User: What surface does the nanobody cover on this target, a DUF4404 domain-containing protein from Methylococcaceae? The target sequence may be just one domain of the protein.

Target: MAEKEVSEALFKLRTEVEKLEQGHPELRNKLEGLLEKLENRFEAGADGQHLQLVDEVRETVERFEVEHPTATAVVAEFLQVLSSIGV

Starting nanobody: QVQLVESGGGSVQAGGSLRLSCAASGSTSSINAMAWFRQAPGKGREGVAVILDGDPLDDAVKGRFTISQDNAKNTLYLQMNSLKPEDTAMYYCAARDRSRGGYIVIRPRLYDYWGQGTQVTVSS

Predicted complex (target, then binder):
């Protein structure tokens, strides 16, 4: 995946987490932790393990969608952006 | 070595516009990304907009700011529209050497060269 597309997706994920600043502080904190892990892993470069982390984050966030039905739209947008990183 | 010099900051009323410039000089052919960061008092440096290999990244966070580049003049621009008091900050131009490797993340430590900053103050 081109460096530009991945960088753009990571920037958009940061934007989605910031939308939760009001109204969903516990979910925001959970997503912030996952996004920091992604950002740190991608700073280290492409060695295949970054894609495995993306899959693990996706699975975790899918559980958040079930657990936080009042934030479904934001979680769905986060998942949509996250899926663009995988390819 | 690369030198970056920002200009275009100043005071403006809310709703106004400013255009920041960043003149780059030196060994600029080694640069693959340029960005604007900002730092409000008591906060860390926050990424505002990024150009990677001449292509702006989607700036959905701001919506009001447009990054652009004039390669013939080695100049980076930030057009800021509909300014709000919360946009008040020191704005920095930064550049990343292509030798660094890895993906671009909007974090200051990935940028190798920095300007001195230009102050933007938006009054209500």
């Amino acid at each position: 995946m081109a460096e530009k597309e991945v960088s753009e997706a990571l920037f958009k994920l940061r934007t989605e987490v910031e939308k939760l600043e009001q109204g969903h502080p516990e979910l925001r904190n959970k997503l912030e932790g996952l996004l920091e892990k992604l950002e740190n892993r991608f700073e280290a470069g492409a060695d295949g393990q970054h894609l495995q982390l993306v899959d693990e984050v996706r699975e975790t966030v899918e559980r958040f969608e079930v657990e936080h039905p009042t934030a479904t739209a934001v979680v769905a947008e986060f998942l949509q952006v996250l899926s663009s990183i995988g390819v | 070595q690369v030198q970056l010099v920002e200009s275009g900051g100043g005071s403006v009323q809310a709703g106004g516009s400013l255009r920041l410039s960043c003149a780059a000089s030196g060994s600029t052919s080694s640069i693959n990304a340029m960005a604007w960061f900002r730092q409000a008092p008591g906060k860390g440096r926050e990424g505002v907009a990024v150009i990677l290999d001449g292509d702006p990244l989607d700036d959905a966070v701001k919506g009001r700011f447009t990054i652009s580049q004039d390669n013939a003049k080695n100049t980076l621009y930030l057009q800021m529209n509909s300014l709000k008091p919360e946009d008040t900050a020191m704005y920095y131009c930064a550049a990343r050497d292509r030798s660094r490797g890895g993906y671009i993340v909007i974090r200051p430590r990935l940028y190798d060269y920095w300007g001195q900053g230009t102050q933007v103050t938006v009054s209500s």

Reply: The site is mostly helical, formed by the stretches from Glu3 to Glu18 and from Glu36 to Glu43, plus a few nearby residues. It mixes many glutamates with some basic and hydrophobic side chains. Numbering runs sequentially along each chain, without an antibody scheme.

Every structure and outcome here comes from a computer prediction, with nothing measured in a lab. Each mutant is compared with the reference, the best design so far. At first that is the starting nanobody, which has no reliable predicted position on the target.

User: What does L57D do in CDR2?

Reply: Computed binding goes down. The edit swaps a hydrophobic side chain for an acidic one, but neither version docks convincingly, so there are no contacts to explain the drop. Leu57 stays.

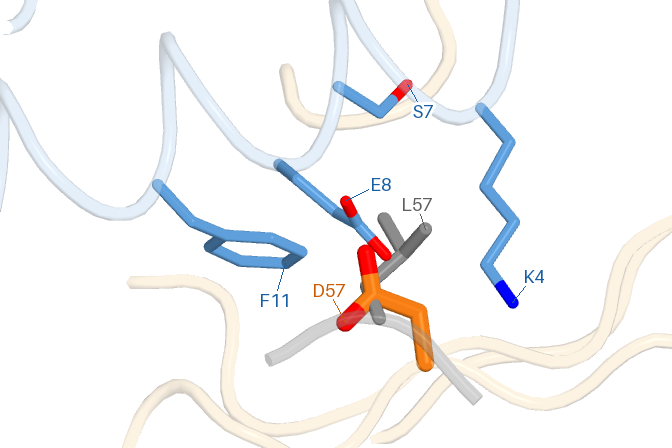
L57D near target Lys4, Ser7, Glu8 and Phe11, with the old side chain in gray, the new one in orange and target residues in blue. Each close-up shows one of several predicted models, with close polar atoms joined by dashes; the description keeps to bonds found in a majority of the models.

User: And V105L, in CDR3?

Reply: Predicted binding is about the same. With a larger hydrophobic side chain here, the nanobody's placement is still uncertain, and the reference is unchanged.

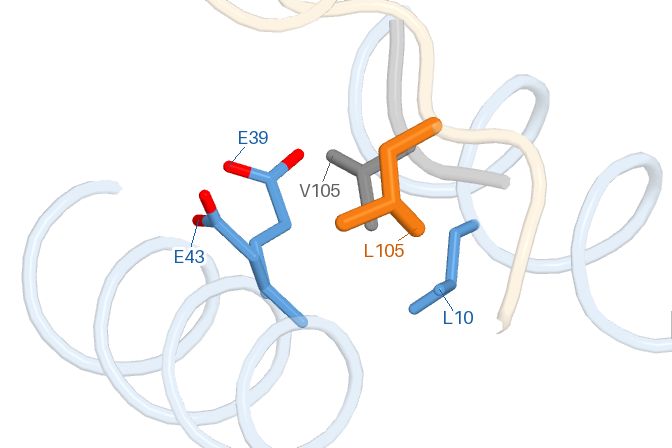
V105L with target Leu10, Glu39 and Glu43.

User: What about V105T at the same position?

Reply: This mutant is a better predicted binder and becomes the reference. The nanobody now has a defined position, with Thr105 lying against target Glu39 and Glu43 and hydrogen bonding to Glu43. Threonine is shaped much like valine but has a hydroxyl in place of one methyl. That probably suits these acidic neighbors, since neither valine nor leucine can offer them a side-chain hydrogen bond.

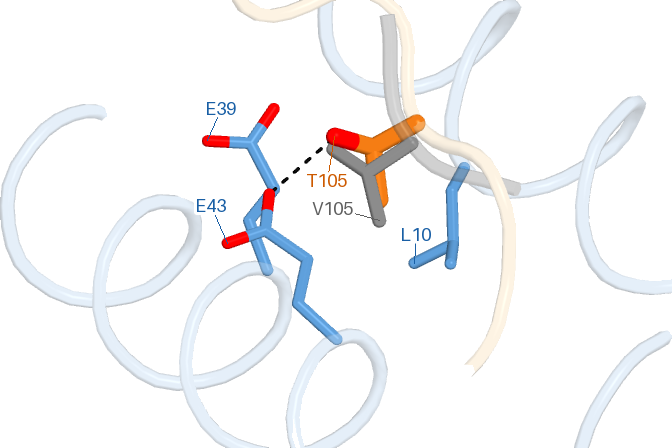
V105T beside target Leu10, Glu39 and Glu43.

User: How does I104V fare, next door?

Reply: Computed binding goes up, and Val104 is carried forward with Thr105. Both isoleucine and valine hydrogen bond to target Ser7 through their backbone, so the contacts don't show why being one carbon smaller helps.

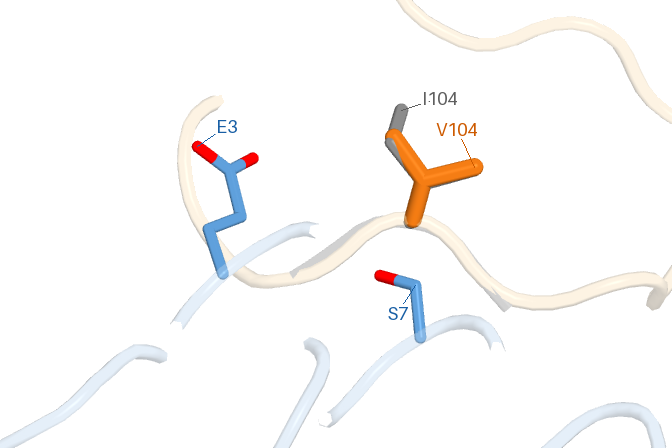
I104V with target Glu3 and Ser7.

User: What happens with L57Y?

Reply: It is a poorer predicted binder. Leu57 rests against target Ser7 and Glu8, whereas the tyrosine lies against Phe11. The binder's Val50 gains contact with Phe11, but its Asp59 loses contact with that ring, and its Asp58 loses a backbone hydrogen bond to target Glu8. Leucine seems to seat this part of CDR2 better, and it stays.

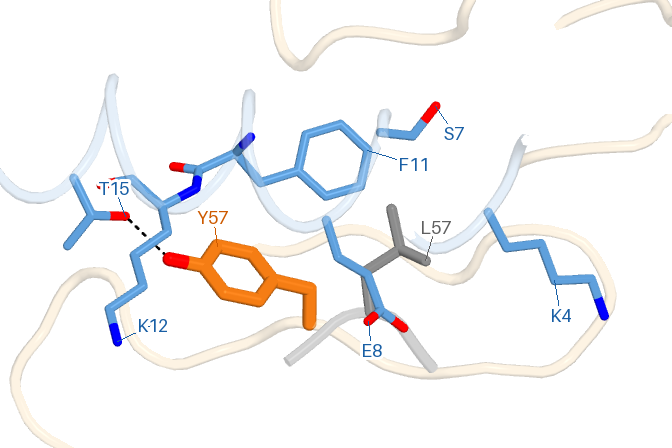
L57Y among target Lys4, Ser7, Glu8, Phe11, Lys12 and Thr15.

User: And D53W, also in CDR2?

Reply: Computed binding falls sharply, and the nanobody no longer has a dependable position on the target. Asp53 makes no consistent contact with the target, so no lost interaction accounts for this. The bulky tryptophan may disturb the loop's shape, but that is a guess.

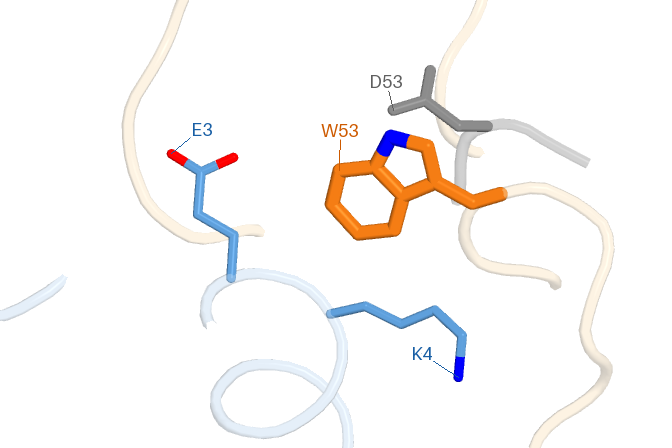
D53W near target Glu3 and Lys4.

User: What does Y103E do in CDR3?

Reply: Predicted binding goes down. Tyr103 nestles against target Glu3, Val6, Phe42 and Ala46, and its backbone hydrogen bonds to the backbone of Phe42. Glutamate keeps that bond and most of those neighbors, but loses Ala46 and brings a negative charge close to Glu3. Elsewhere, the binder's Leu57 meets Phe11, and its Arg107 comes near the similarly charged target Arg14. A neutral ring likely suits this partly hydrophobic patch better than an acid does.

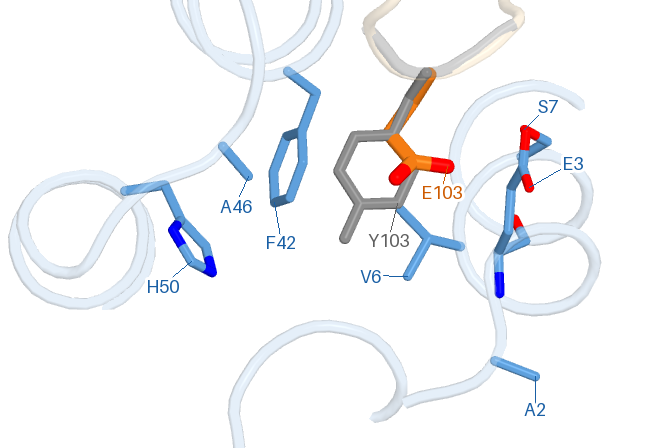
Y103E with target Ala2, Glu3, Val6, Ser7, Phe42, Ala46 and His50.

User: How about G101Y, in the same loop?

Reply: That gives a poorer predicted binder. Gly101 only grazes target Glu43, while the tyrosine leans on Ala44 and Gly45. The added contact doesn't explain the decline. Possibly the loop benefits from the backbone freedom that glycine allows.

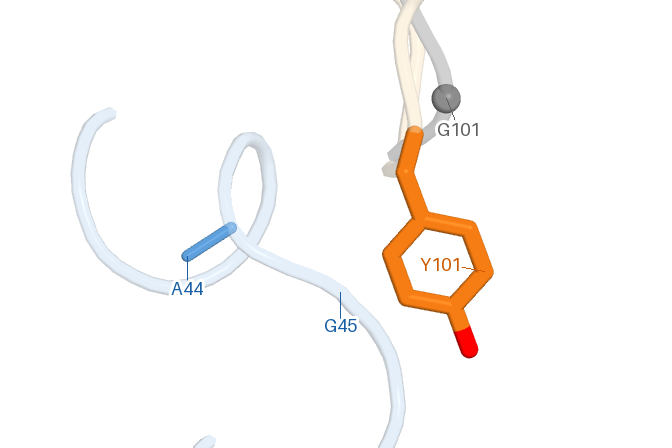
G101Y beside target Ala44 and Gly45.

User: Back in CDR2, what comes of L57Q?

Reply: Computed binding drops, and the nanobody shifts on the target. Like tyrosine, glutamine gives up target Ser7 and Glu8 for Phe11, which the binder's Val50 also reaches. The backbone hydrogen bond from binder Asp58 moves from Glu8 to Thr15, and binder Asp55 ends up near the negative charge of Glu8. In CDR3, Tyr103 loses its backbone bond to Phe42 and Arg107 no longer lies against Glu39. Leucine may therefore help position the whole interface, and the reference keeps it.

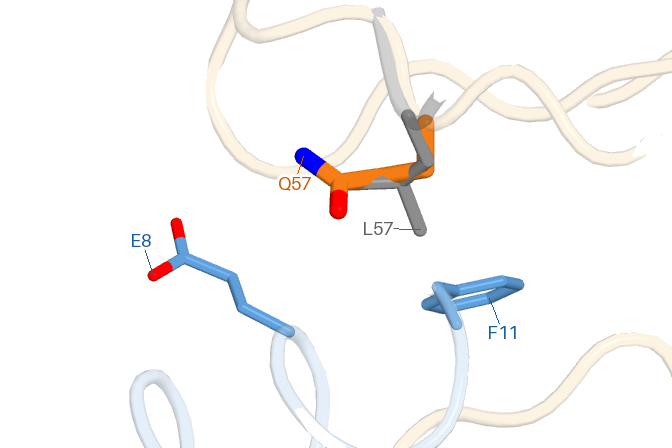
L57Q with target Glu8 and Phe11, the old binder overlaid on the new pose.

User: What about D55L, a little earlier in that loop?

Reply: The mutant is a poorer predicted binder. Both side chains sit against target Lys4. No salt bridge appears with Asp55, but its negative charge plausibly makes it a better neighbor for lysine than leucine is.

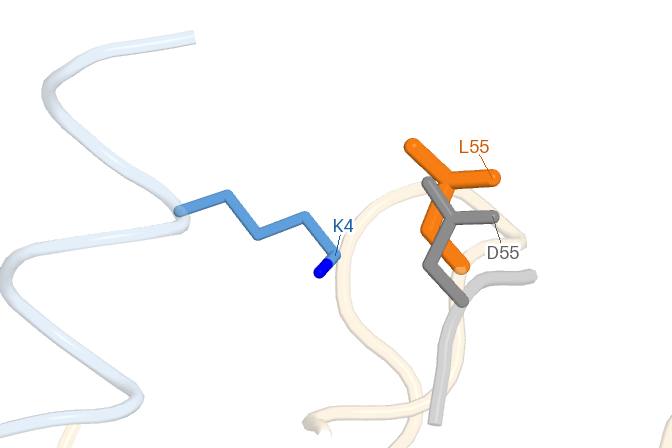
D55L next to target Lys4.

User: What is the effect of R107S in CDR3?

Reply: Down goes computed binding. Arg107 lies along target Glu39, forms salt bridges with Glu39 and Glu43, and hydrogen bonds to Asn40. Serine merely brushes Glu43. It is short and uncharged, which probably leaves this acidic patch without a good partner.

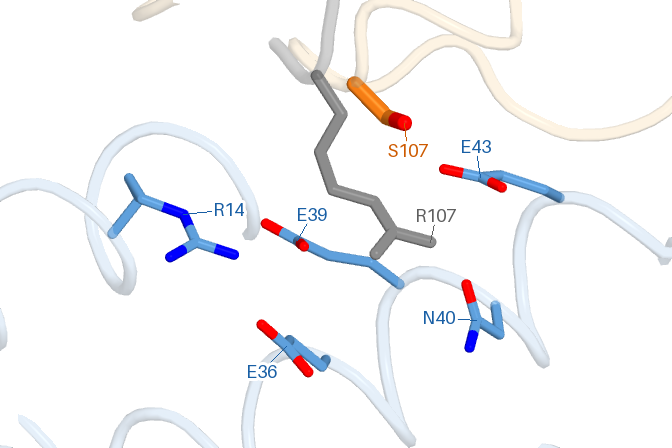
R107S with target Arg14, Glu36, Glu39, Asn40 and Glu43.

User: And D59V in CDR2?

Reply: Predicted binding weakens. Asp59 sits against target Phe11, while valine makes only glancing contact with it. Being hydrophobic is apparently not enough if the side chain doesn't meet the ring.

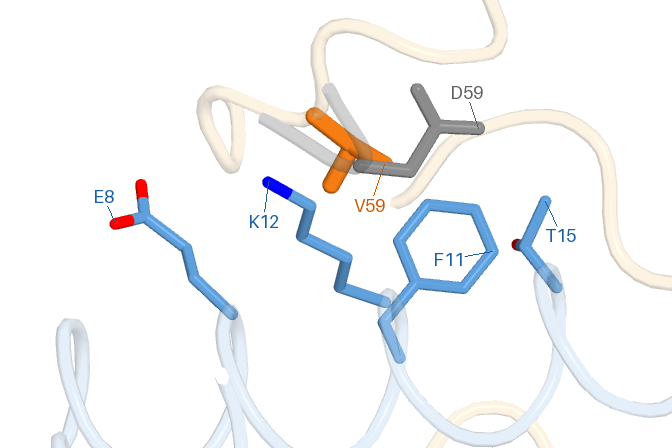
D59V near target Glu8, Phe11, Lys12 and Thr15.

User: How does V50L, in the same CDR, turn out?

Reply: It is a better predicted binder, and Leu50 joins Val104 and Thr105 in the reference. Val50 hardly reaches target Phe11, but leucine settles against it. The extra length probably closes a gap and covers more of the hydrophobic ring.

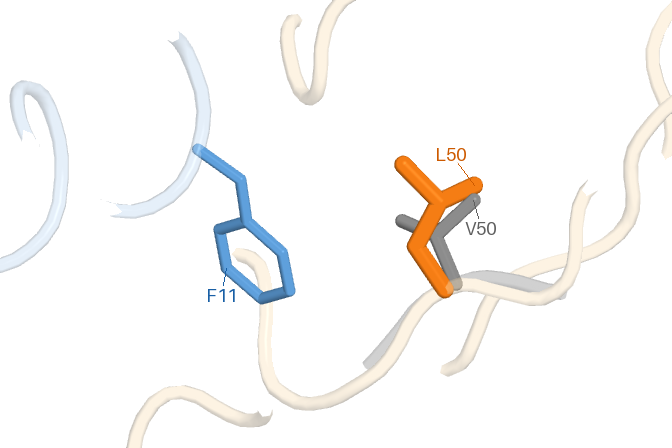
V50L beside target Phe11.

User: What does R107H do?

Reply: Computed binding goes down. Histidine still rests on target Glu39, but arginine's salt bridges to Glu39 and Glu43 and its hydrogen bond to Asn40 are gone. Added contacts of binder Ala60 with Thr15 and binder Thr105 with Glu39 don't make up the difference. Histidine is shorter and mostly neutral, so reach and charge again look important.

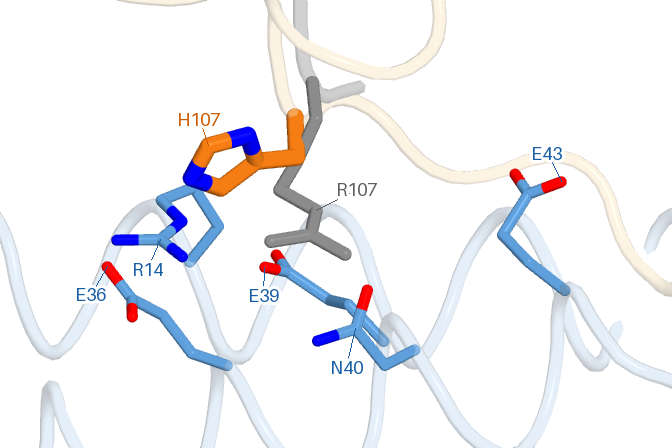
R107H with target Arg14, Glu36, Glu39, Asn40 and Glu43.

User: And R107S, now that the reference has Leu50?

Reply: Once more it makes a poorer predicted binder. Serine only skims target Glu39 and Glu43, with none of arginine's salt bridges or its bond to Asn40. The binder's framework Glu46 also comes close to target Glu18, another acid. Arginine is favored with or without Leu50.

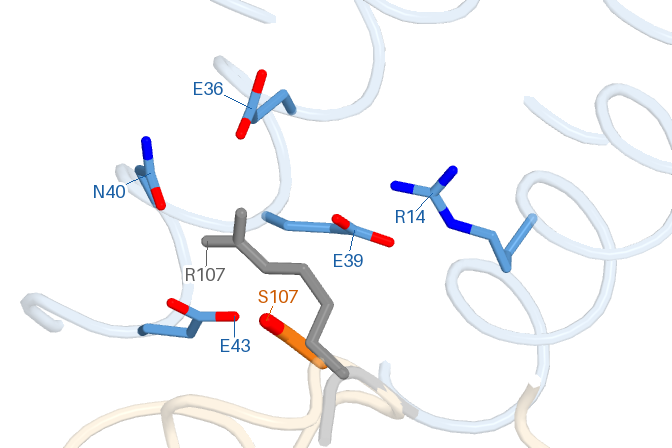
R107S in the Leu50 background, with target Arg14, Glu36, Glu39, Asn40 and Glu43.

User: What happens with L50Y?

Reply: Computed binding goes down by a large margin. Tyrosine keeps leucine's contact with target Phe11, and also touches Ser7 and hydrogen bonds to its backbone. However, binder Asp58 loses its backbone hydrogen bond to Glu8. The ring may be too large for the space and displace nearby CDR2 residues. Leu50 stays.

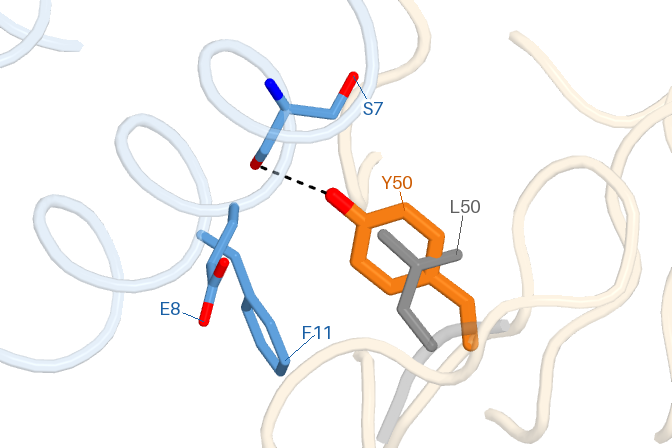
L50Y with target Ser7, Glu8 and Phe11.

User: What about L110A in CDR3?

Reply: Computed binding goes up, and this mutant becomes the reference. Leu110 presses against target Glu43, whereas alanine scarcely meets it. Less contact doesn't itself explain a gain, but removing hydrophobic bulk from beside a charged group may leave Glu43 more accessible to water and polar partners.

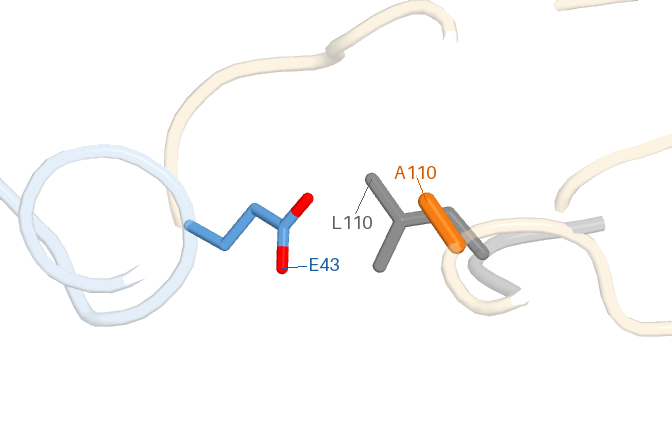
L110A next to target Glu43.

User: Which design is best overall?

Reply: The one carrying V50L+I104V+V105T+L110A. It is a far better predicted binder than the starting nanobody, and its interface is modelled with confidence.

Final sequence: QVQLVESGGGSVQAGGSLRLSCAASGSTSSINAMAWFRQAPGKGREGVALILDGDPLDDAVKGRFTISQDNAKNTLYLQMNSLKPEDTAMYYCAARDRSRGGYVTIRPRAYDYWGQGTQVTVSS

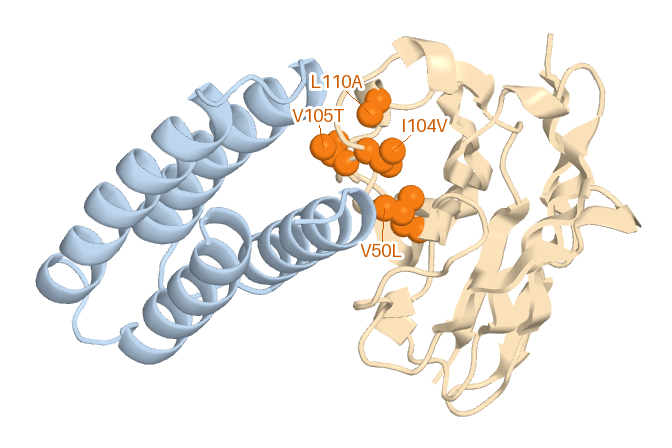
The whole final complex, with the target in pale blue, the binder in pale orange and the side chains that differ from the start as orange spheres.

User: So what does this target want from a binder?

Reply: The predictions favor positive and hydrogen-bonding side chains facing target Glu39, Asn40 and Glu43. Binder Arg107 supplies reach and charge there, and Thr105 a hydroxyl. Arg109 also bonds to Asn40 and Glu43, though no edit tests it. Small alanine is preferred to leucine at binder position 110.

Along the first helix, they favor moderately sized hydrophobic side chains: binder Leu50 on target Phe11, and Leu57 against Lys4, Ser7 and Glu8. Binder Ile106, also untested, covers Phe11 and Arg14. The patch around target Val6 and Phe42 suits the ring of binder Tyr103, with Val104 bonding through its backbone to Ser7. Aspartates fit at binder positions 55, by Lys4, and 59, which in the final model hydrogen bonds to Thr15. Between them, the unedited Asp58 pairs with Lys12 and makes a backbone bond to Glu8.

The predictions argue against large aromatics at binder positions 50, 53, 57 and 101, polar replacements for Leu57, an acid at 103, hydrophobic swaps at 55 and 59, and shorter, neutral side chains at 107.